# Fitting a two-helix minibinder to an ArsR-type protein

A lone tyrosine stands among the leucines of a mostly helical site on our target, an HTH arsR-type domain-containing protein. Much of the surrounding surface is hydrophobic, with a polar loop of histidine, arginine and aspartate at one edge.

The target sequence: MASSPPTPPPSDPSGQYSFEGIDRVLHEKARLGILTSLLAHRDGLVFGTLRDLCTLTDGNLSRHLTTLQEAGLVEIWKGYKGRRPQTLVRLTTDGRKRFLEYLNLLESIVASALSVATPEQKAEPTPKERVGWSPA

The starting design, a 72-residue minibinder: NKKKKKKIKKQLKFFLKALKALIKMLKKADDSDDPKNEKKRDAIVKAFAENFEDVLEMLQELKKEKNKPSSQ

Computed backbone of the complex, before any changes:
Amino acid sequence: MASSPPTPPPSDPSGQYSFEGIDRVLHEKARLGILTSLLAHRDGLVFGTLRDLCTLTDGNLSRHLTTLQEAGLVEIWKGYKGRRPQTLVRLTTDGRKRFLEYLNLLESIVASALSVATPEQKAEPTPKERVGWSPA
Amino acid sequence: NKKKKKKIKKQLKFFLKALKALIKMLKKADDSDDPKNEKKRDAIVKAFAENFEDVLEMLQELKKEKNKPSSQ
């Protein structure tokens, strides 16, 4: 009965964005749209502009921003224009780095999947003929 | 099926191209909110977000088909 106790937990998710460790924060369509919009606007975006770019309701955007802020990916600044409250949102320096790393990882995953989907290339060298095949 | 696999491959190539463009553009964006680039960035962001879930599904499907250490 090799029911060993639970495997050790993933020891350190801080530097690794495996889909299992943090994909809940990044694996959400609206939050990905928010993050890429903010990545493109380094000085940040006010709430209304971000809402409109992402086609979200106020409540939906606010909830996602709270999640992103708690994950350290964005910072939120509050102020006023006249008597009207204003909210500015921008990526943190760490959030920009973490998100770009996520995008690069995704690129590698997609590129690898395309390599597998290409015939012959994936099928290890020369199963077919030739004498003992040459290139390895 | 062959038609399904060919379609998936085509969509993944398109998404990969868009993703590479997004990453390249965002790395250069340390300085610029050029209005021309802003609209282009927004379009790429939208294309990325709209295709993300479909791409994940496609990746799982491709992995399942070729993940056959002992199957013939």
């Amino acid at each position: 009965m090799a029911s060993s106790p639970p495997t050790p937990p993933p020891s350190d998710p801080s530097g690794q964005y495996s889909f299992e460790g943090i994909d809940r924060v990044l694996h959400e369509k609206a939050r990905l749209g928010i993050l890429t919009s903010l990545l493109a606007h380094r000085d940040g975006l006010v709430f209304g502009t971000l809402r409109d770019l992402c086609t979200l309701t106020d409540g939906n955007l606010s909830r996602h921003l709270t999640t992103l802020q708690e994950a350290g990916l964005v910072e939120i600044w509050k102020g006023y224009k006249g008597r009207r409250p204003q909210t500015l949102v921008r990526l943190t320096t760490d959030g920009r780095k973490r998100f770009l790393e996520y995008l690069n990882l995704l690129e590698s995953i997609v590129a690898s999947a395309l390599s597998v989907a290409t015939p012959e290339q994936k099928a290890e060298p020369t199963p077919k003929e030739r004498v003992g095949w040459s290139p390895a | 099926n062959k038609k399904k696999k060919k379609k998936i491959k085509k969509q993944l190539k398109f998404f990969l191209k868009a993703l590479k463009a997004l990453i390249k553009m965002l790395k250069k964006a340390d300085d610029s909110d050029d209005p021309k680039n802003e609209k282009k960035r927004d379009a790429i962001v939208k294309a990325f977000a709209e295709n993300f879930e479909d791409v994940l599904e496609m990746l799982q499907e491709l992995k399942k088909e070729k993940n056959k250490p002992s199957s013939q």

The binder lays two helices, joined by a loop, against this site. Each step makes one mutation in the incumbent, the best design so far, and is judged against it. All structures and outcomes here are computed rather than measured, so real binding may differ.

## Where the first helix meets the loop

What does Ala29Pro mean for binding? The prediction is essentially unaltered. Alanine in this binder loop only grazes the target's Arg42, and the more rigid proline does the same. Elsewhere the binder's first helix gains some packing and its second loses some. The starting design remains the incumbent.

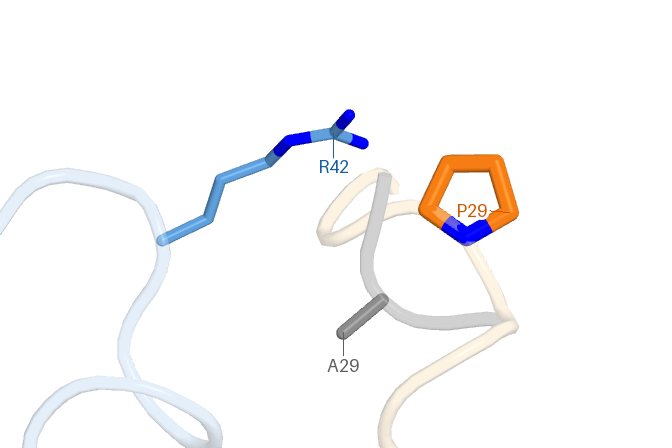
Ala29Pro near target Arg42, with the old binder laid onto the new pose, the old side chain in gray, the new one in orange and the target residue in blue. Throughout, dashed lines are the polar contacts of just the one model drawn; the text counts only contacts that most of the models share.

Will Leu26Gly let the binder engage the target more strongly? Yes, it is predicted to. The leucine, near the end of the first helix, rests on the target's Leu39 and Ala40. Glycine gives up that packing, but its backbone hydrogen-bonds to target Arg42. Its neighbours also fill in: binder Leu22 reaches target Leu39 and Leu103, and binder Met25 reaches target Ala40. Removing a side chain may let the helix settle more snugly. The Leu26Gly design becomes the incumbent.

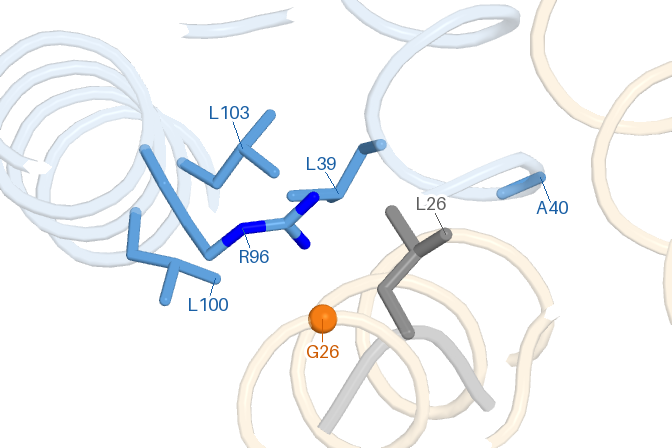
Leu26Gly, with target Leu39, Ala40, Arg96, Leu100 and Leu103.

## Along the first helix

Does the Lys9Arg variant hold onto the target as well as before? Yes, about as well in the model. Lysine, early in the first helix, lies against target Leu114. Arginine keeps that contact, extends to target Ala117 and hydrogen-bonds to its backbone. The added contacts bring no clear benefit, so lysine stays.

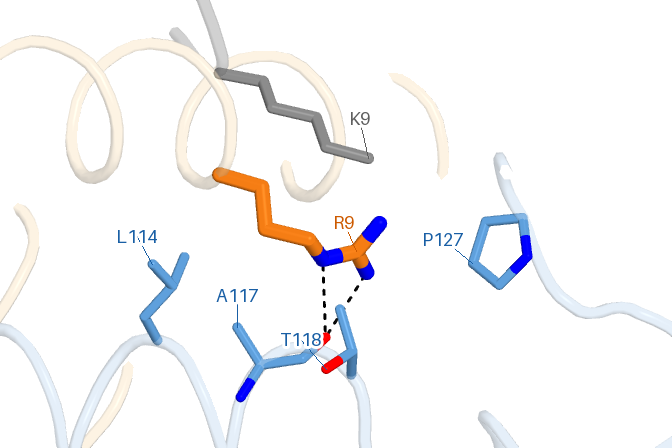
Lys9Arg, with target Leu114, Ala117, Thr118 and Pro127.

Would you expect Lys27His to help? No, predicted engagement seems unaffected. At the end of the first helix, lysine just brushes the target's Arg42 and Leu100, whereas the histidine ring settles onto Leu100. This peripheral contact appears to be worth little, and the mutation is not kept.

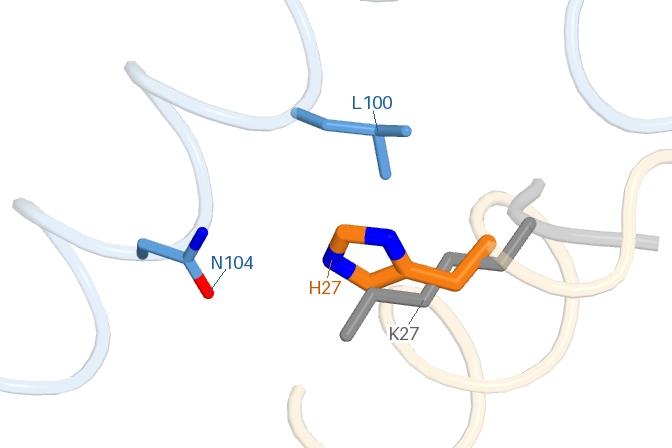
Lys27His, with target Leu100 and Asn104.

What is the consequence of Phe15Leu? Predicted binding is reduced. From the middle of the first helix, phenylalanine spans the target's Leu106 and Val110, while leucine reaches only Val110. Binder Leu19 and Phe48 also lose touch with target Leu103, despite new contacts elsewhere. Leucine is hydrophobic too, so the ring's size and shape probably matter. Phenylalanine stays.

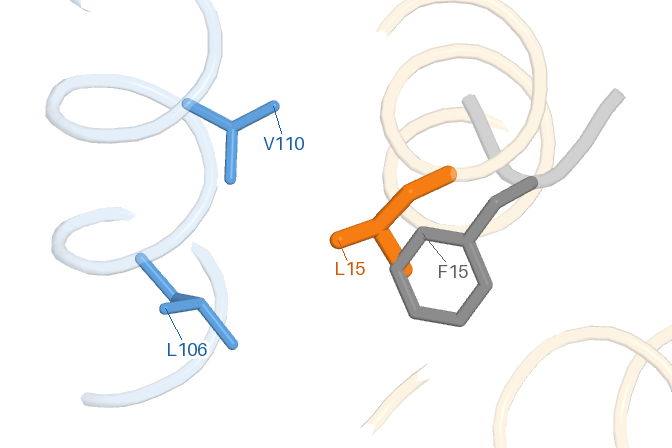
Phe15Leu, with target Leu106 and Val110.

Will Ile23Ala strengthen the binder's grip? No, the computed grip is weaker. Two turns further along the helix, isoleucine fits against the target's Leu103, Asn104 and Glu107. Alanine's methyl group scarcely reaches target Leu100 and Leu103, which probably leaves this patch poorly covered. The incumbent keeps isoleucine.

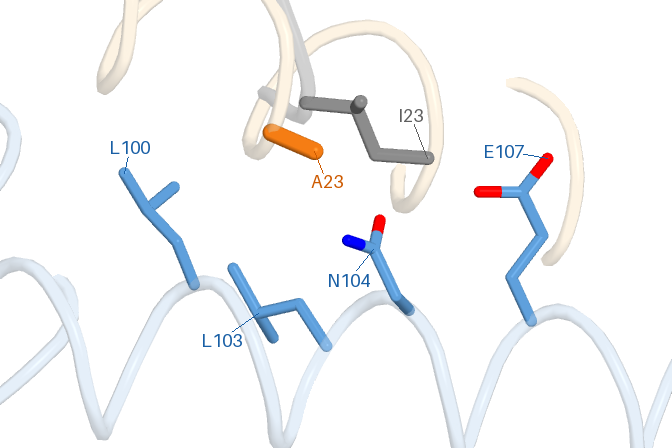
Ile23Ala, with target Leu100, Leu103, Asn104 and Glu107.

## The loop and the middle of the second helix

Does Ala29Pro, now alongside Gly26, hold on as well as the incumbent? Yes, the prediction is again about level. Both alanine and proline merely skim target Arg42. Restricting the loop's backbone here offers no evident advantage in either background, and alanine remains.

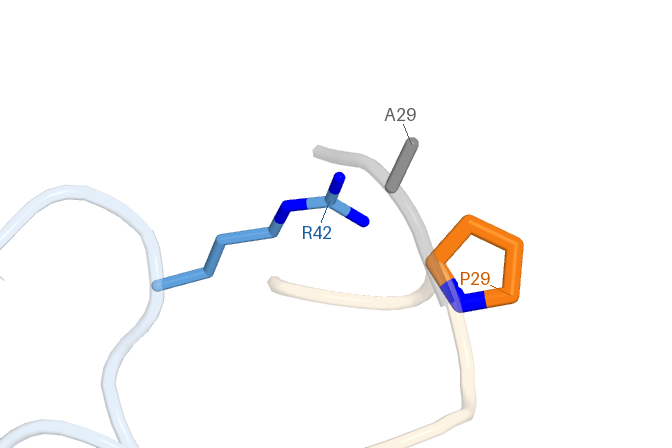
Ala29Pro, with target Arg42.

Should Phe48Tyr help the binder engage? No, it is expected to hinder engagement. This second-helix phenylalanine bridges the target's Thr36, Leu103 and Leu106. Tyrosine holds Thr36 and Leu103 but loses Leu106. Its hydroxyl gains no hydrogen bond to the target and may fit poorly in such a nonpolar spot. The mutation is dropped.

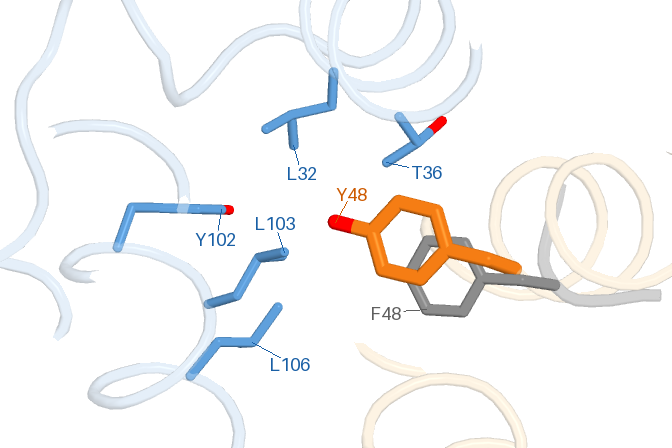
Phe48Tyr, with target Leu32, Thr36, Tyr102, Leu103 and Leu106.

## The outer ends of the helices

How does Lys6Arg affect binding? The modelled result is much the same. Near the start of the binder's first helix, neither side chain makes lasting contact with the target, and the swap preserves the positive charge. The incumbent stands.

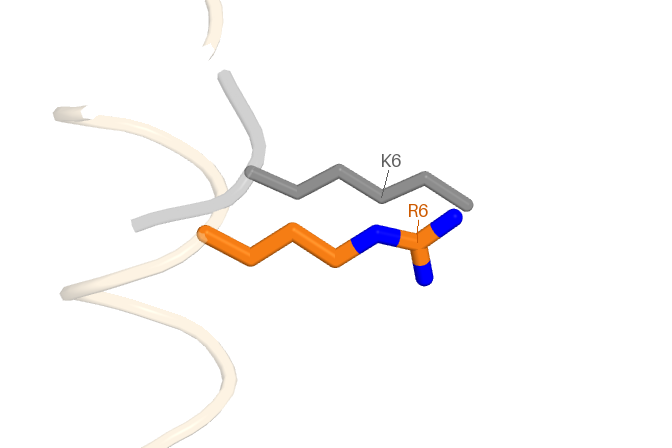
Lys6Arg, with no target residue close enough to be drawn.

Will Lys66Glu make the binder engage more strongly? No, about as strongly, by prediction. Lysine at the far end of the second helix only grazes target Val116, and glutamate finds no steady partner. Even a charge reversal seems to matter little this far out. Lysine stays.

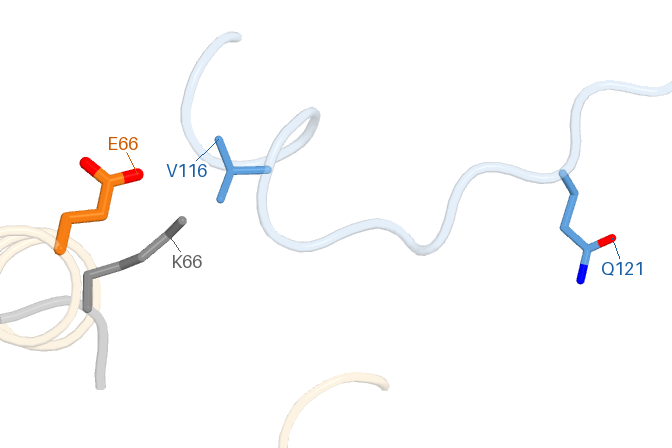
Lys66Glu, with target Val116 and Gln121.

## Around the target's Glu107, and the binder's loop

Does the Ile23Glu variant still hold on as well? No, it is predicted to hold on less well. Of isoleucine's packing against target Leu103, Asn104 and Glu107, glutamate retains the Leu103 contact. It hydrogen-bonds to the backbone of Asn104 but brings its negative charge close to Glu107. Repulsion may contribute, though the alanine result suggests that losing hydrophobic bulk is itself costly. Isoleucine stays.

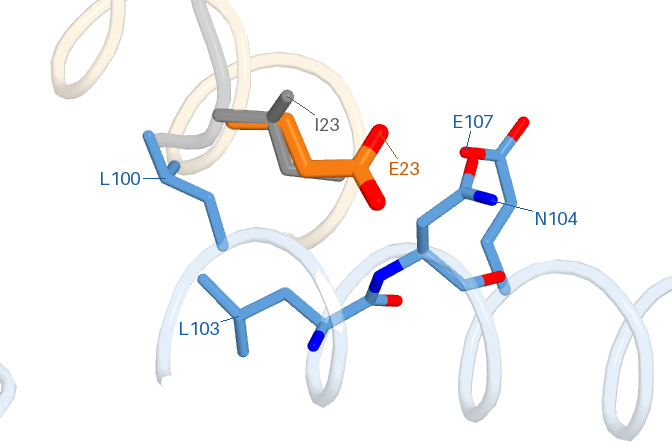
Ile23Glu, with target Leu100, Leu103, Asn104 and Glu107.

Would you expect Asp30Glu to help? No, computed engagement hardly moves. Neither acidic side chain has a stable target contact from this loop position. Binder Phe52 picks up packing against target Tyr102 some way off, with no clear gain, and aspartate is retained.

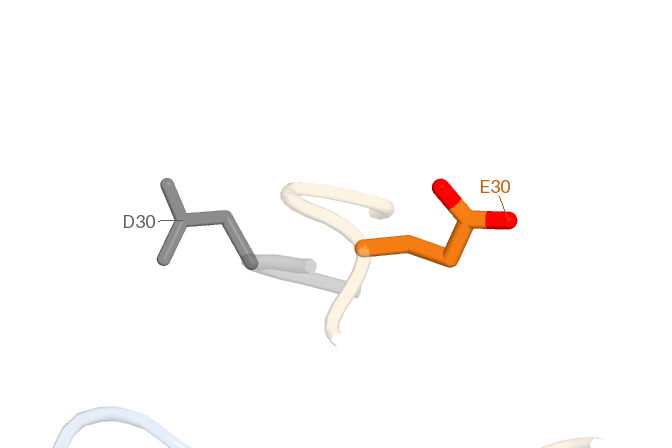
Asp30Glu, with the old binder laid onto the new pose and no target residue close enough to be drawn.

What does Lys20Gln do to binding? It leaves the prediction about where it was. This first-helix lysine leans on target Glu107, and glutamine does so too while adding a hydrogen bond. Binder Leu16 gains target Leu114, but binder Arg41 loses its hydrogen bond to the backbone of target Ala40. These changes may offset one another, and lysine stays.

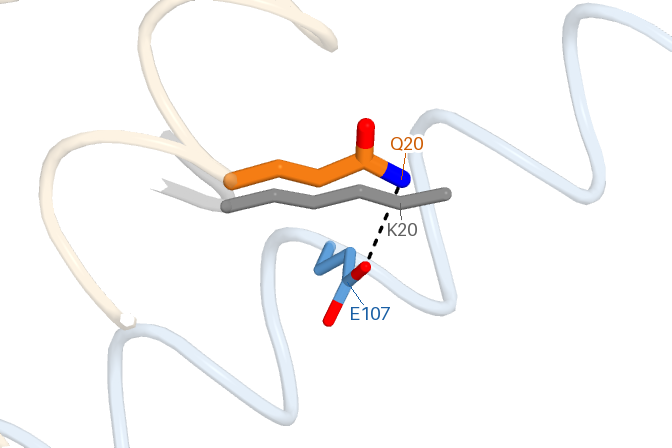
Lys20Gln, with target Glu107.

## The central patch beneath both helices

Will Phe52His let the binder engage more strongly? Yes, the model favors it. On the second helix, phenylalanine sits against target Leu32 and Leu106. Histidine keeps Leu32 and trades Leu106 for the target's lone site tyrosine, Tyr102, which it both touches and hydrogen-bonds to. A ring with polar nitrogens plausibly suits a neighbour that is itself aromatic and polar.

The binder's loop also gains contacts: Ala29 and Asp31 form hydrogen bonds with target Arg42, and Asp31 meets target His41. Binder Leu12 meanwhile loses target Ala113. The benefit may therefore extend beyond the new bond to Tyr102. Phe52His joins Leu26Gly in the incumbent.

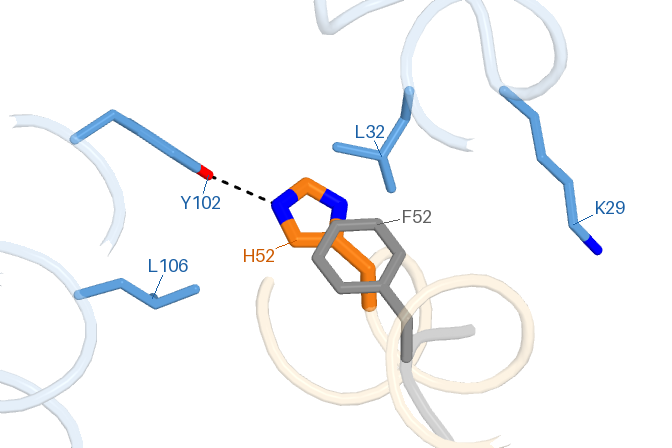
Phe52His, with target Lys29, Leu32, Tyr102 and Leu106.

Does Leu19Ile preserve the binder's hold? Yes, the predicted hold is about as good. From the middle of the first helix, both isomers cover the target's Leu103, Leu106 and Glu107. Nearby packing shifts, with binder Leu22 losing target Leu39 and Leu103, but similar hydrophobic bulk seems sufficient. Leucine remains in the incumbent.

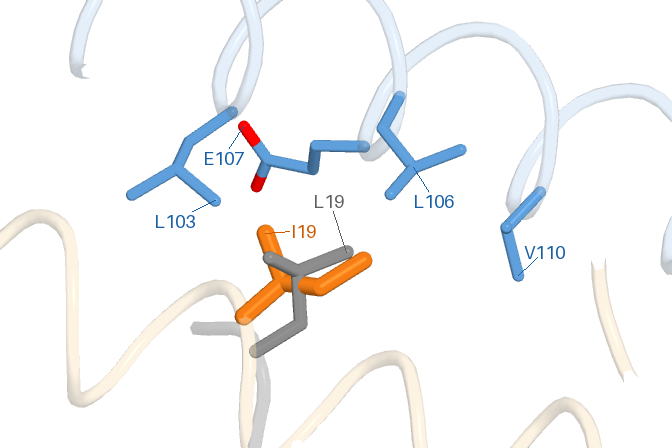
Leu19Ile, with target Leu103, Leu106, Glu107 and Val110.

Should Leu22Tyr help the binder engage? No, it is predicted to hinder engagement severely. This first-helix leucine nestles among target Thr36, Leu39 and Leu103. Tyrosine keeps those partners and even hydrogen-bonds to the backbone of Thr36. However, binder Asp31 loses target His41 and Arg42, and binder Val45 loses target Ser37, while binder Glu53 gains target Lys29. The larger ring may push the binder out of its seat, although the contacts alone do not explain so large a drop. Leucine stays.

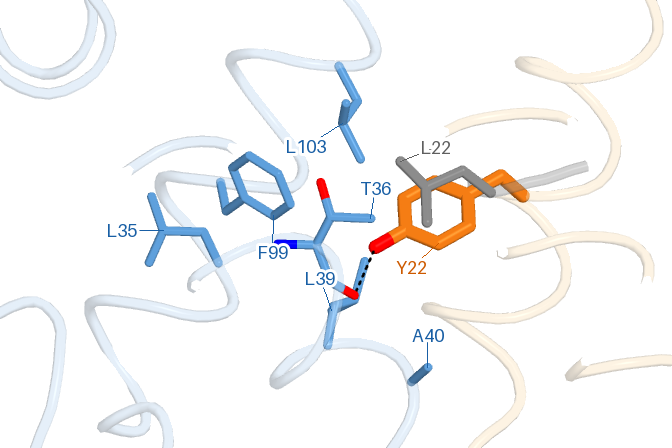
Leu22Tyr, with target Leu35, Thr36, Leu39, Ala40, Phe99 and Leu103.

What is the consequence of Phe48Leu? Modelled binding is reduced. In this incumbent, the second-helix ring touches target Leu32, Thr36, Leu103 and Leu106, whereas leucine reaches only Thr36. Together with the tyrosine result, this suggests a spot that needs a side chain both broad and nonpolar. Phenylalanine is retained.

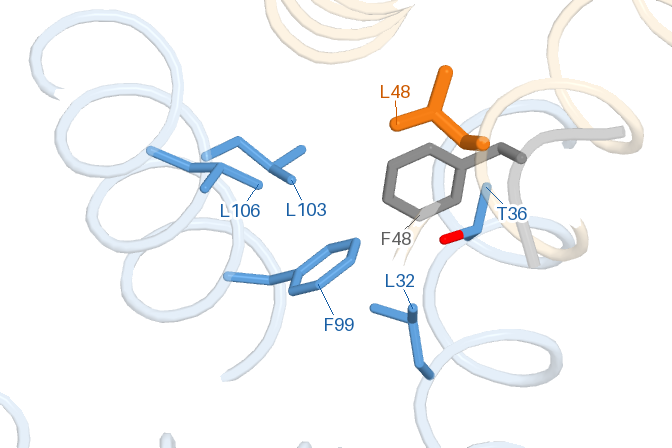
Phe48Leu, with target Leu32, Thr36, Phe99, Leu103 and Leu106.

Will Leu19Ala make engagement stronger? No, it is expected to be weaker. Leucine lies across the target's Leu103, Leu106 and Glu107, but alanine has no persistent target contact. Since isoleucine is tolerated here, filling the space appears to matter more than where the side chain branches. The mutation is not kept.

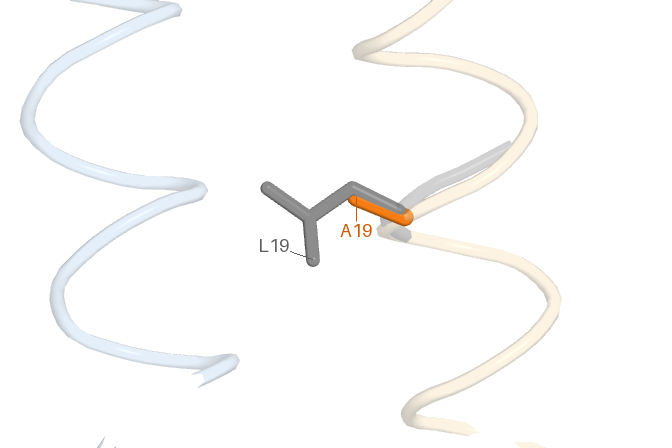
Leu19Ala, with the old binder laid onto the new pose and no target residue close enough to be drawn.

## The whole interface

The best design carries Leu26Gly and Phe52His, and its predicted binding is far better than that of the starting design.

Its sequence: NKKKKKKIKKQLKFFLKALKALIKMGKKADDSDDPKNEKKRDAIVKAFAENHEDVLEMLQELKKEKNKPSSQ

The interface is modelled with confidence. In this structure the backbone of binder Gly26 hydrogen-bonds to target Arg96, while its earlier partner, target Arg42, is held by binder Ala29 and Asp31.

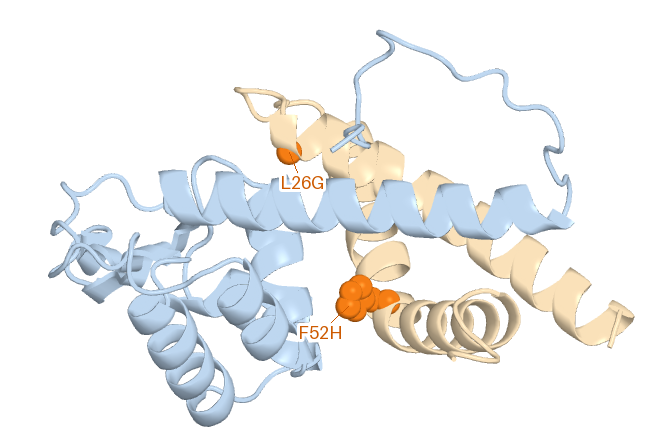
The whole final complex, with the target in pale blue, the binder in pale orange and the changes from the start, Leu26Gly and Phe52His, as orange spheres.

## What this target wants from a binder

The predictions favor a well-filled hydrophobic face over the target's Leu103, Leu106 and Val110, extending to its Thr36 and Leu39. On the binder, that means phenylalanine at 15 and 48, leucine or isoleucine at 19, leucine at 22 and isoleucine at 23. Binder Leu12, Leu16, Val45 and Leu59 add to this face, though no step tests them.

Beside that core, the predictions favor glycine over leucine at binder position 26, apparently making room for closer packing and backbone hydrogen bonds. At 52 they favor histidine, a polar ring that can pair with the target's Tyr102. The swaps tried at binder positions 6, 9, 20, 27, 29, 30 and 66 make little difference.

They argue against shrinking the binder's side chains at 15, 19, 23 or 48, against an acid at 23 beside the target's Glu107, and against tyrosine at 48 or, above all, at 22. An extra hydrogen bond does not by itself ensure better predicted binding, so the favored designs add polar contacts while keeping the hydrophobic core well packed.